The target, a DUF1857 domain-containing protein from Betaproteobacteria: MQFEHLIRISPADSSQAPALTRQQLWQGLVLRAELPMRFDENITSARIVAREGSVWQREIAFGTLIVHERIELEVEQEVRYHAQATELHPGGSRIMRIEEPEPGVLFVRFIYDMSALTANASEAELARLLPYVKSAYQQADMDTAERIIELIVTGQLTAQ

The starting minibinder: MDRRRIYRSTVNKAALLLVLMVLNPKISFEKILELFESMGNPEAAELFKEFLEKYEELYEEGGKSPSEAAEEIIKEMEEYFERRR

Predicted complex (target, then binder):
């Protein structure tokens, strides 16, 4: 099963400063890929174990759970994550794509493939529980957007 | 860091782990709890343990299916953290 959320990053009305640029938003998405613990307090460690052009290999930890990911970066377009399955983590893919339907009006589309999580679930279990899964991811995506804006406003949008 | 964001992220993670356990029945209570405990928030881990025990009571004694019990516990966790803000 696949689902997605579209989250506005820049306001249509300039009354809310500051306006984000596509380049600043891209830098935020790259920072999330490189230093995800700055976005998700449940991540206890992360490191990029290999970089080959626009493809990274990342190891992250949620406590004792270690997840290996292949990350594909398309400059100012999208970041694609491919998580390897383990006993506890079903694996899957996630895309964070920049969309700019009008100049200065920025969105991120978050696209999730949940096929591994739902592979053994009944229709009744999915109908009952999937809305909560979608809501949890939507909240996390909104938190990511807010964090990127905060880092830009405070001048902290650099990997150190 | 916004405290509302921290609590919401914790509740979301707990809810996802509970759903993972229900949808993948080879994953045990013990493994889910051990994982959550290892994430470095002991107060949240203790609270999650209490919710998992309530989940088990609903399932074993309350006549609820695992998905029904999980839904009730997710709602209770969400209400608990809303009241503490």
């Amino acid at each position: 099963m696949q689902f997605e959320h579209l989250i506005r990053i820049s306001p249509a009305d300039s009354s809310q400063a500051p306006a984000l640029t596509r380049q600043q938003l891209w830098q935020g998405l790259v920072l999330r890929a490189e230093l995800p613990m700055r976005f998700d307090e449940n991540i206890t460690s992360a490191r990029i174990v290999a970089r080959e052009g626009s493809v990274w290999q990342r190891e992250i930890a949620f406590g004792t759970l270690i997840v290996h990911e292949r990350i594909e970066l398309e400059v100012e377009q999208e970041v694609r994550y491919h998580a390897q399955a383990t006993e506890l983590h079903p694996g899957g893919s996630r895309i964070m794509r920049i969309e700019e339907p009008e100049p200065g009006v920025l969105f991120v589309r978050f696209i999730y493939d949940m096929s591994a999580l739902t592979a053994n679930a009944s229709e009744a279990e999915l109908a009952r529980l999937l809305p909560y899964v979608k809501s949890a991811y939507q909240q996390a995506d909104m938190d990511t957007a807010e964090r990127i804006i905060e880092l830009i406003v405070t001048g902290q949008l650099t990997a150190q | 860091m916004d405290r509302r964001r921290i609590y919401r992220s914790t509740v979301n993670k707990a809810a996802l782990l509970l759903v993972l356990m229900v949808l993948n029945p080879k994953i045990s209570f013990e493994k889910i709890l051990e994982l959550f405990e290892s994430m470095g928030n002991p107060e949240a881990a203790e609270l999650f343990k209490e919710f998992l025990e309530k989940y088990e009571e609903l399932y074993e004694e309350g006549g609820k299916s695992p998905s029904e019990a999980a839904e009730e516990i997710i709602k209770e966790m969400e209400e608990y953290f809303e009241r503490r803000r």

The binder's first helix lay across a largely hydrophobic target surface formed by Leu117, Leu129, Val133, Ala136 and Tyr137, with its early turns near Glu41, Asn42 and Asp143. Its second helix met the target's Phe62 to Leu65 and Leu88, and its fourth ran alongside Arg128 and Tyr132. All structures and binding effects described here were computed, not measured in a laboratory.

## Met39His

The binder's Met39, in the loop after helix 2, rested against the target's Phe62. Predicted binding was greatly diminished by Met39His. The histidine hydrogen-bonded to the target's Asn42 and left Phe62, which suggests that a polar contact was a poor substitute for methionine's flexible, nonpolar chain.

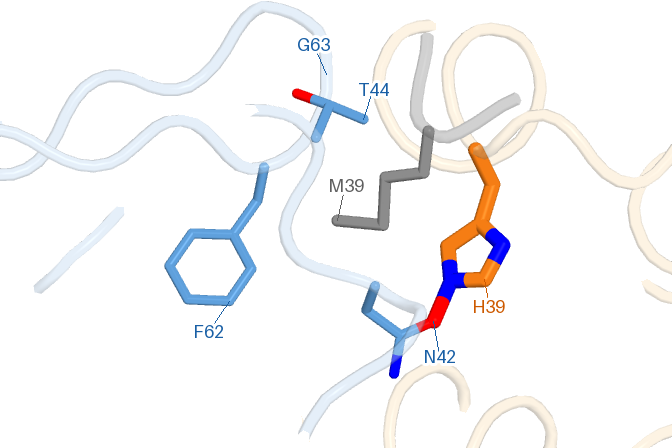
Met39His near the target's Asn42 and Phe62, with the old side chain gray, the new one orange and target residues blue. Dashes in these pictures mark polar contacts in a single prediction; the text goes by what most predictions agree on, which may be fewer bonds.

## Val19Ile + Glu71Phe

Val19 in binder helix 1 touched the target's Leu129 and Val133, while Glu71 in helix 4 formed a salt bridge with Arg128 and a hydrogen bond with Tyr132. Replacing both was strongly unfavorable in the model. Ile19 kept valine's partners, but Phe71 only leaned on Tyr132. Losing both polar bonds was a plausible cause, although the replacements were not tested separately.

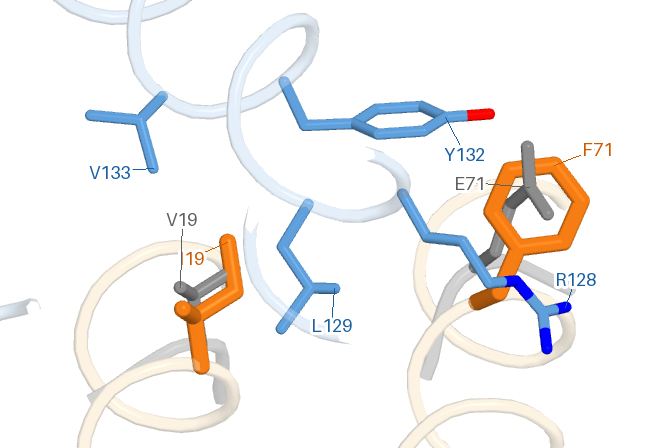
Val19Ile + Glu71Phe beside the target's Arg128, Leu129, Tyr132 and Val133.

## Leu23Arg + Ile74Leu

Leu23, at the end of binder helix 1, contacted the target's Leu117 and Glu125, and Ile74 in helix 4 lay against Tyr132. This variant was predicted to bind less strongly. Arg23 hydrogen-bonded to the target backbone at Ala116 and Leu117, and Leu74 stayed on Tyr132. Meanwhile the binder's Leu16 lost Val133 and Ala136, so either replacement may have unsettled the hydrophobic packing.

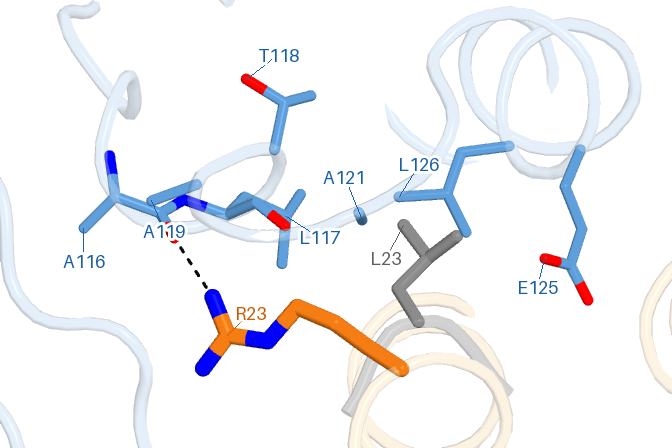
Leu23Arg among the target's Ala116, Leu117, Ala121 and Glu125.

## Ser9Glu + Lys75Arg

Ser9 in binder helix 1 hydrogen-bonded to the target's Glu41 and Asn42, and Lys75 in helix 4 touched Tyr132. Modelled binding was weakened by the pair. Arg75 preserved the tyrosine contact. Glu9 bonded to the Glu41 backbone but brought a negative charge close to Asp40 and Asp143, making repulsion the likelier explanation.

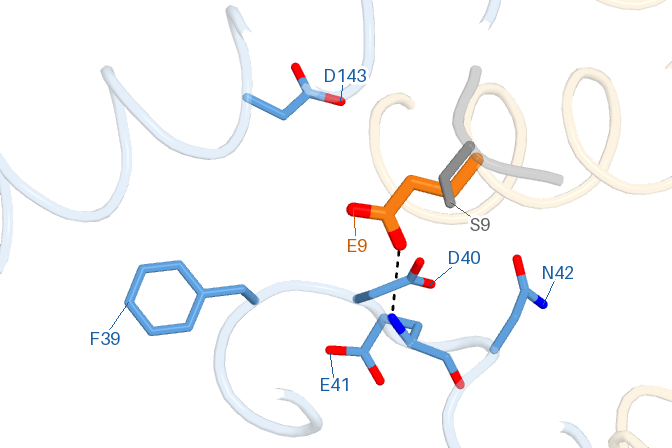
Ser9Glu near the target's Asp40, Glu41, Asn42 and Asp143.

## Asn24His

The binder's Asn24, in the loop after helix 1, only grazed the target's Leu117. Asn24His had no appreciable predicted effect. The histidine lay against Leu117 and hydrogen-bonded to its backbone, but such a bond may do little more than replace one to water. The working design kept asparagine.

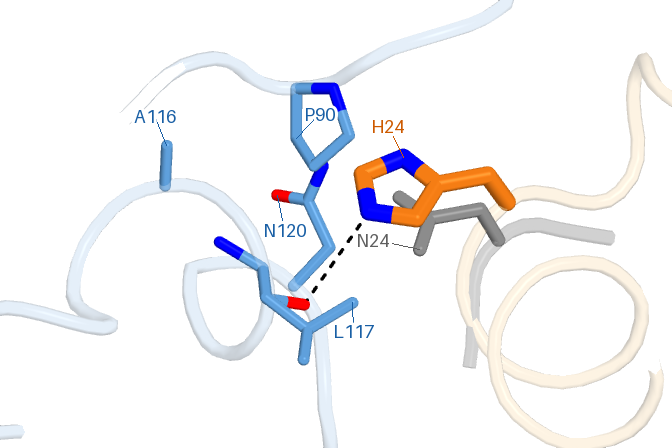
Asn24His beside the target's Pro90, Leu117 and Asn120.

## Arg8Gln + Glu78Asp

Arg8 in binder helix 1 rested on the target's Gln139, and Glu78 in helix 4 brushed Tyr132. The variant with both shortened was expected to bind more weakly. Neither new residue held a steady target contact, and the binder's Arg5 and Lys75 lost Asp143 and Tyr132, respectively. Reach seemed to matter at these edges, though the two effects could not be separated.

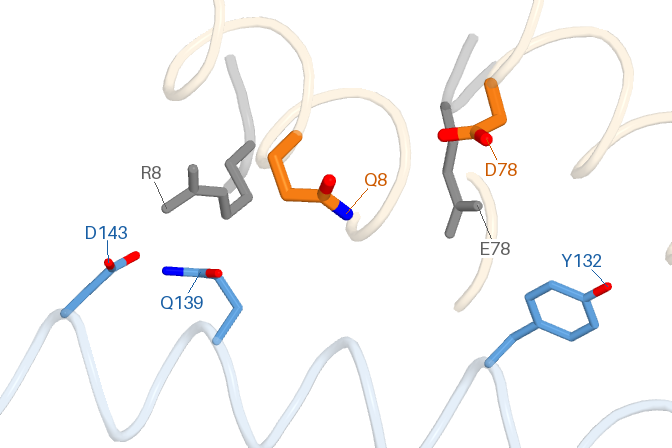
Arg8Gln + Glu78Asp with the target's Tyr132, Gln139 and Asp143.

## Ser67Thr

Ser67 in binder helix 4 sat against the target's Glu125 and Leu129 and hydrogen-bonded to Arg128. Computed binding was reduced by Ser67Thr. Threonine touched Arg128 and Leu129 without forming the hydrogen bond, and the binder's Glu68 lost its salt bridge to Arg128. The extra methyl group probably disturbed the polar arrangement around that arginine.

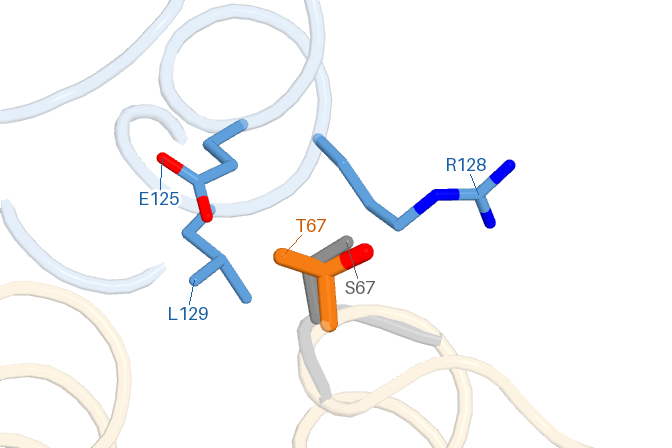
Ser67Thr facing the target's Glu125, Arg128 and Leu129.

## Met39Thr

Met39Thr put a small polar residue where the binder's loop methionine met the target's Phe62. The prediction was unfavorable. Threonine made only glancing contact with Asn42, Thr44, Phe62 and Gly63, and was presumably too short to fill the space between them.

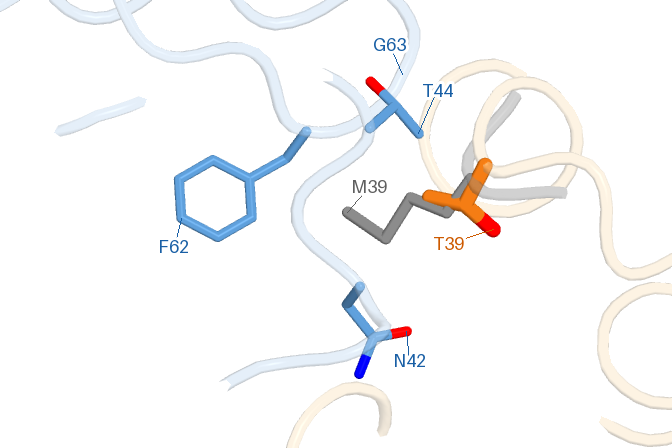
Met39Thr near the target's Asn42, Thr44, Phe62 and Gly63.

## Ser67Asp

Ser67Asp placed a carboxylate where the binder's serine hydrogen-bonded to the target's Arg128. This variant was predicted to bind about as strongly as the working design, which remained unchanged. Asp67 formed a salt bridge with Arg128 but also sat close to the target's acidic Glu125, so attraction and repulsion may have cancelled.

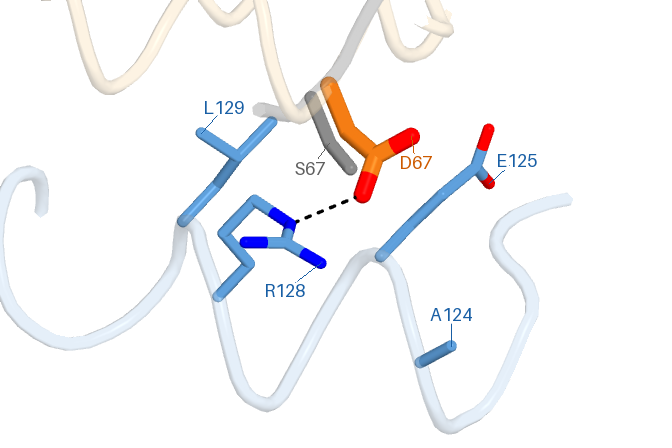
Ser67Asp by the target's Glu125, Arg128 and Leu129.

## Leu23Ile + Ser67Val

The binder's Leu23 and Ser67 both touched the target's Glu125, with the leucine also on Leu117 and the serine on Arg128 and Leu129. Predicted binding was diminished by making both beta-branched. Ile23 contacted Leu117 and Leu126. Val67 could not hydrogen-bond to Arg128, and the binder's Glu71 lost its bond to Tyr132. The resemblance to Ser67Thr pointed toward position 67, without clearing Ile23.

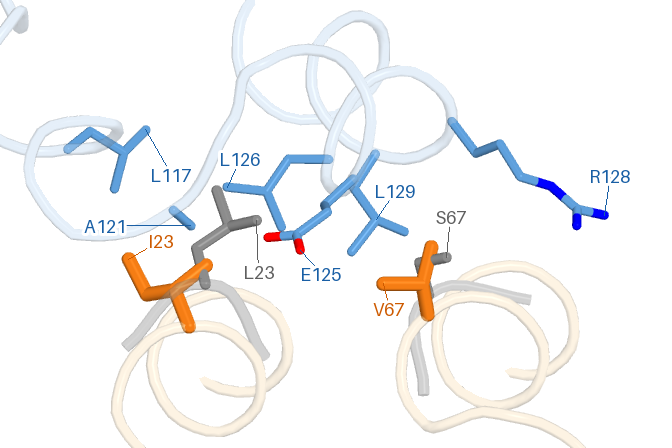
Leu23Ile + Ser67Val among the target's Leu117, Glu125, Leu126, Arg128 and Leu129.

## Met39Val

Met39Val set a compact hydrophobic residue at the binder's loop contact with the target's Phe62. It was modelled as unfavorable. Valine still touched Phe62, so that contact alone was evidently insufficient. Methionine's length and flexibility may have mattered too, though the local contacts did not settle the question.

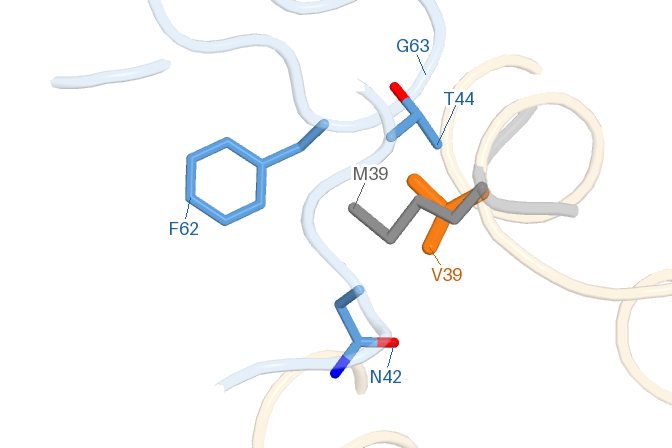
Met39Val with the target's Asn42, Thr44, Phe62 and Gly63.

## Lys31Arg + Met39Lys

Lys31 in binder helix 2 lay on the target's Leu88, and Met39 on Phe62. The doubly replaced variant was expected to bind less strongly. Arg31 exchanged Leu88 for a hydrogen bond to Thr64 and a salt bridge to Glu87, while Lys39 left Phe62 and bonded to Asn42. The binder's Ser9 and Ser38 each lost a hydrogen bond. The new polar contacts apparently failed to repay what they displaced.

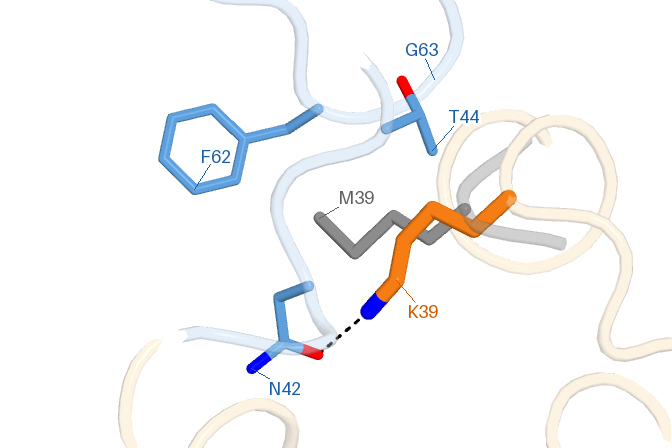
Met39Lys near the target's Asn42, Thr44 and Phe62.

## Leu20Asn + Leu23Phe

In binder helix 1, Leu20 only skimmed the target's Leu88, Pro90 and Leu117, while Leu23 touched Leu117 and Glu125. Predicted binding was enhanced by the pair, and this became the working design. Asn20 hydrogen-bonded to the Leu88 backbone and lay against Leu117. Phe23 kept leucine's partners and added Thr118, Ala121, Leu126 and Leu129. The ring likely filled a hollow that leucine had only partly occupied, but the asparagine could also have supplied the gain.

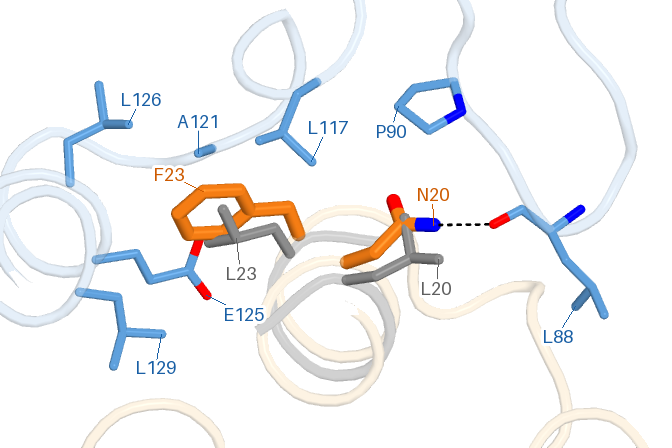
Leu20Asn + Leu23Phe among the target's Leu88, Leu117, Ala121, Leu126 and Leu129.

## Leu16Phe + Ala70Tyr

Leu16 in binder helix 1 nestled against the target's Val133, Ala136 and Tyr137, and Ala70 in helix 4 touched Leu129. Two aromatic rings here were strongly unfavorable in the prediction, and neither was kept. Phe16 retained Tyr137 and reached Leu117 but lost Val133 and Ala136, while Tyr70 gained no new partner. One or both were probably too bulky for an already close fit.

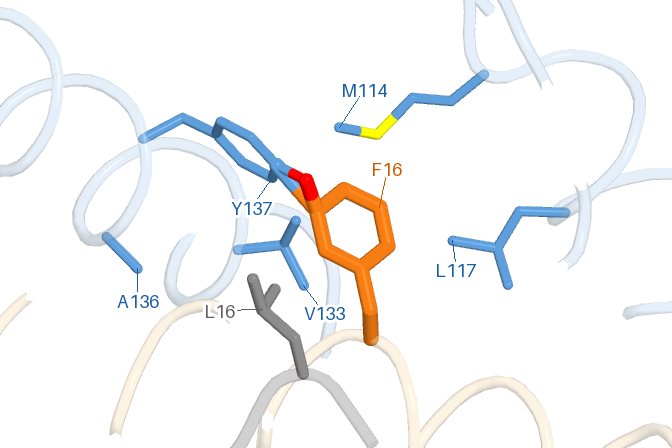
Leu16Phe beside the target's Leu117, Val133, Ala136 and Tyr137.

## Glu71Asp

Glu71Asp shortened the binder's helix 4 acid, which was bonded to the target's Arg128 and Tyr132. The variant was computed to bind about as strongly, and glutamate stayed. Asp71 touched both residues and still hydrogen-bonded to Tyr132, but made no salt bridge. That bridge therefore looked dispensable, at least while the negative charge and tyrosine bond remained.

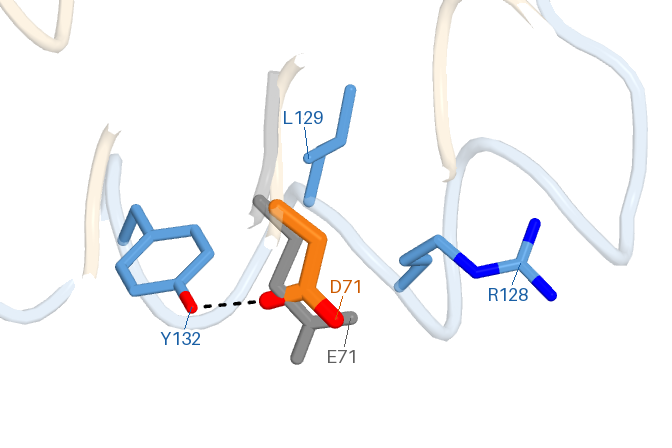
Glu71Asp facing the target's Arg128, Leu129 and Tyr132.

## Leu35Ile

Leu35 in binder helix 2 contacted the target's Leu65 and Leu88 in the working design. Modelled binding was strengthened by Leu35Ile, and it was carried forward. Isoleucine touched only Leu65, so its own contacts did not explain the gain. Elsewhere, the binder's Ser9 and Gly40 made new backbone hydrogen bonds with the target's Asn42, while Thr10 lost its bond there and two salt bridges disappeared. The binder may have settled into a slightly better position.

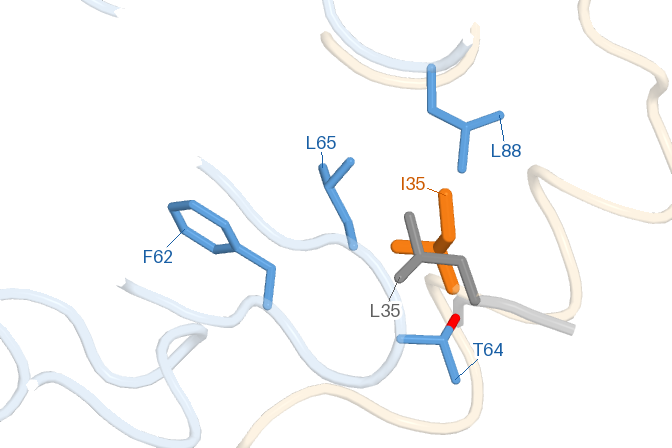
Leu35Ile near the target's Phe62, Leu65 and Leu88.

## Lys31Pro + Lys75Met

The binder's Lys31 in helix 2 rested on the target's Leu88, and Lys75 in helix 4 on Tyr132. Replacing both lysines was predicted to be unfavorable, so the working design stood. Each new residue kept its partner, but the binder's Lys13 and Gly40 lost their contacts with Asn42. Proline, which lacks a backbone amide hydrogen, may have distorted helix 2, although Met75 could have contributed.

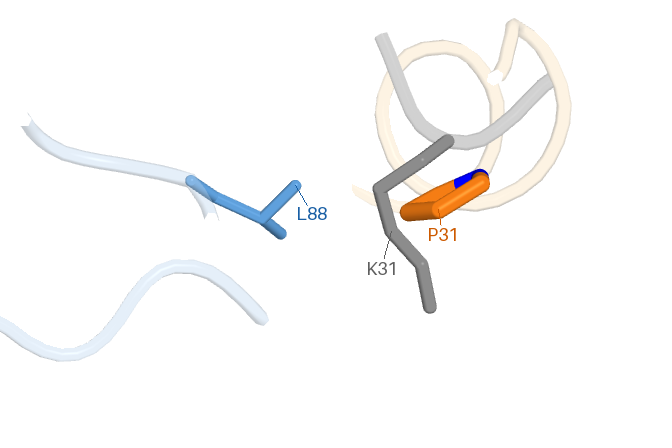
Lys31Pro against the target's Leu88.

## What the target favors

The best design carried Leu20Asn + Leu23Phe + Leu35Ile. It was predicted to bind far better than the starting design, with a confidently modelled interface.

Its sequence: MDRRRIYRSTVNKAALLLVNMVFNPKISFEKILEIFESMGNPEAAELFKEFLEKYEELYEEGGKSPSEAAEEIIKEMEEYFERRR

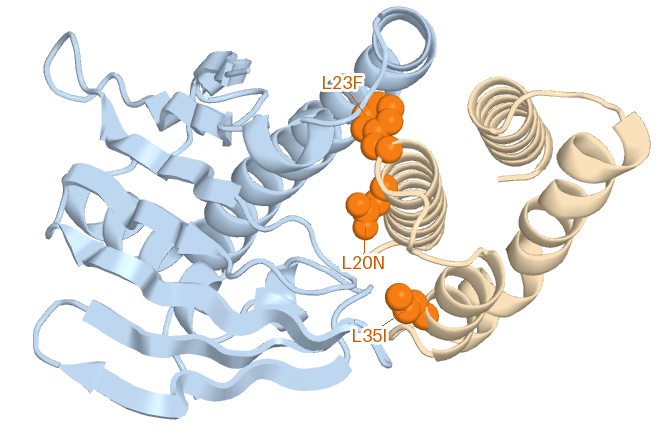
The final complex, with the target pale blue, the binder pale orange and the side chains that differ from the start as orange spheres.

The predictions favored a hydrophobic ridge on binder helix 1: Leu16 and Val19 against the target surface from Leu129 to Tyr137, and a larger aromatic at 23 between Leu117 and Leu126. Phe23 was supported only together with Asn20, which bonded to the target's Leu88 backbone. Extra bulk did not suit every site, as aromatics at binder positions 16 and 70 together fared very poorly.

Around helix 2, the model preferred isoleucine to leucine at binder position 35, against the target's Leu65. It also preferred methionine at 39 to every alternative tried, although that residue finally rested on Asn42 rather than Phe62. The target's Asn42 drew hydrogen bonds from the binder's Ser9 and Gly40, and the nearby acids argued for keeping position 9 small and uncharged.

On helix 4, the predictions favored serine or aspartate at binder position 67 to engage the target's Arg128, and an acid at 71 to bond with Tyr132. Beta-branching at 67 looked best avoided. On the less certain evidence of paired replacements, so did arginine at 23, proline at 31, phenylalanine at 71 and shorter side chains at 8 and 78. Throughout, an added hydrogen bond or salt bridge did not by itself ensure stronger predicted binding, especially when it displaced existing packing.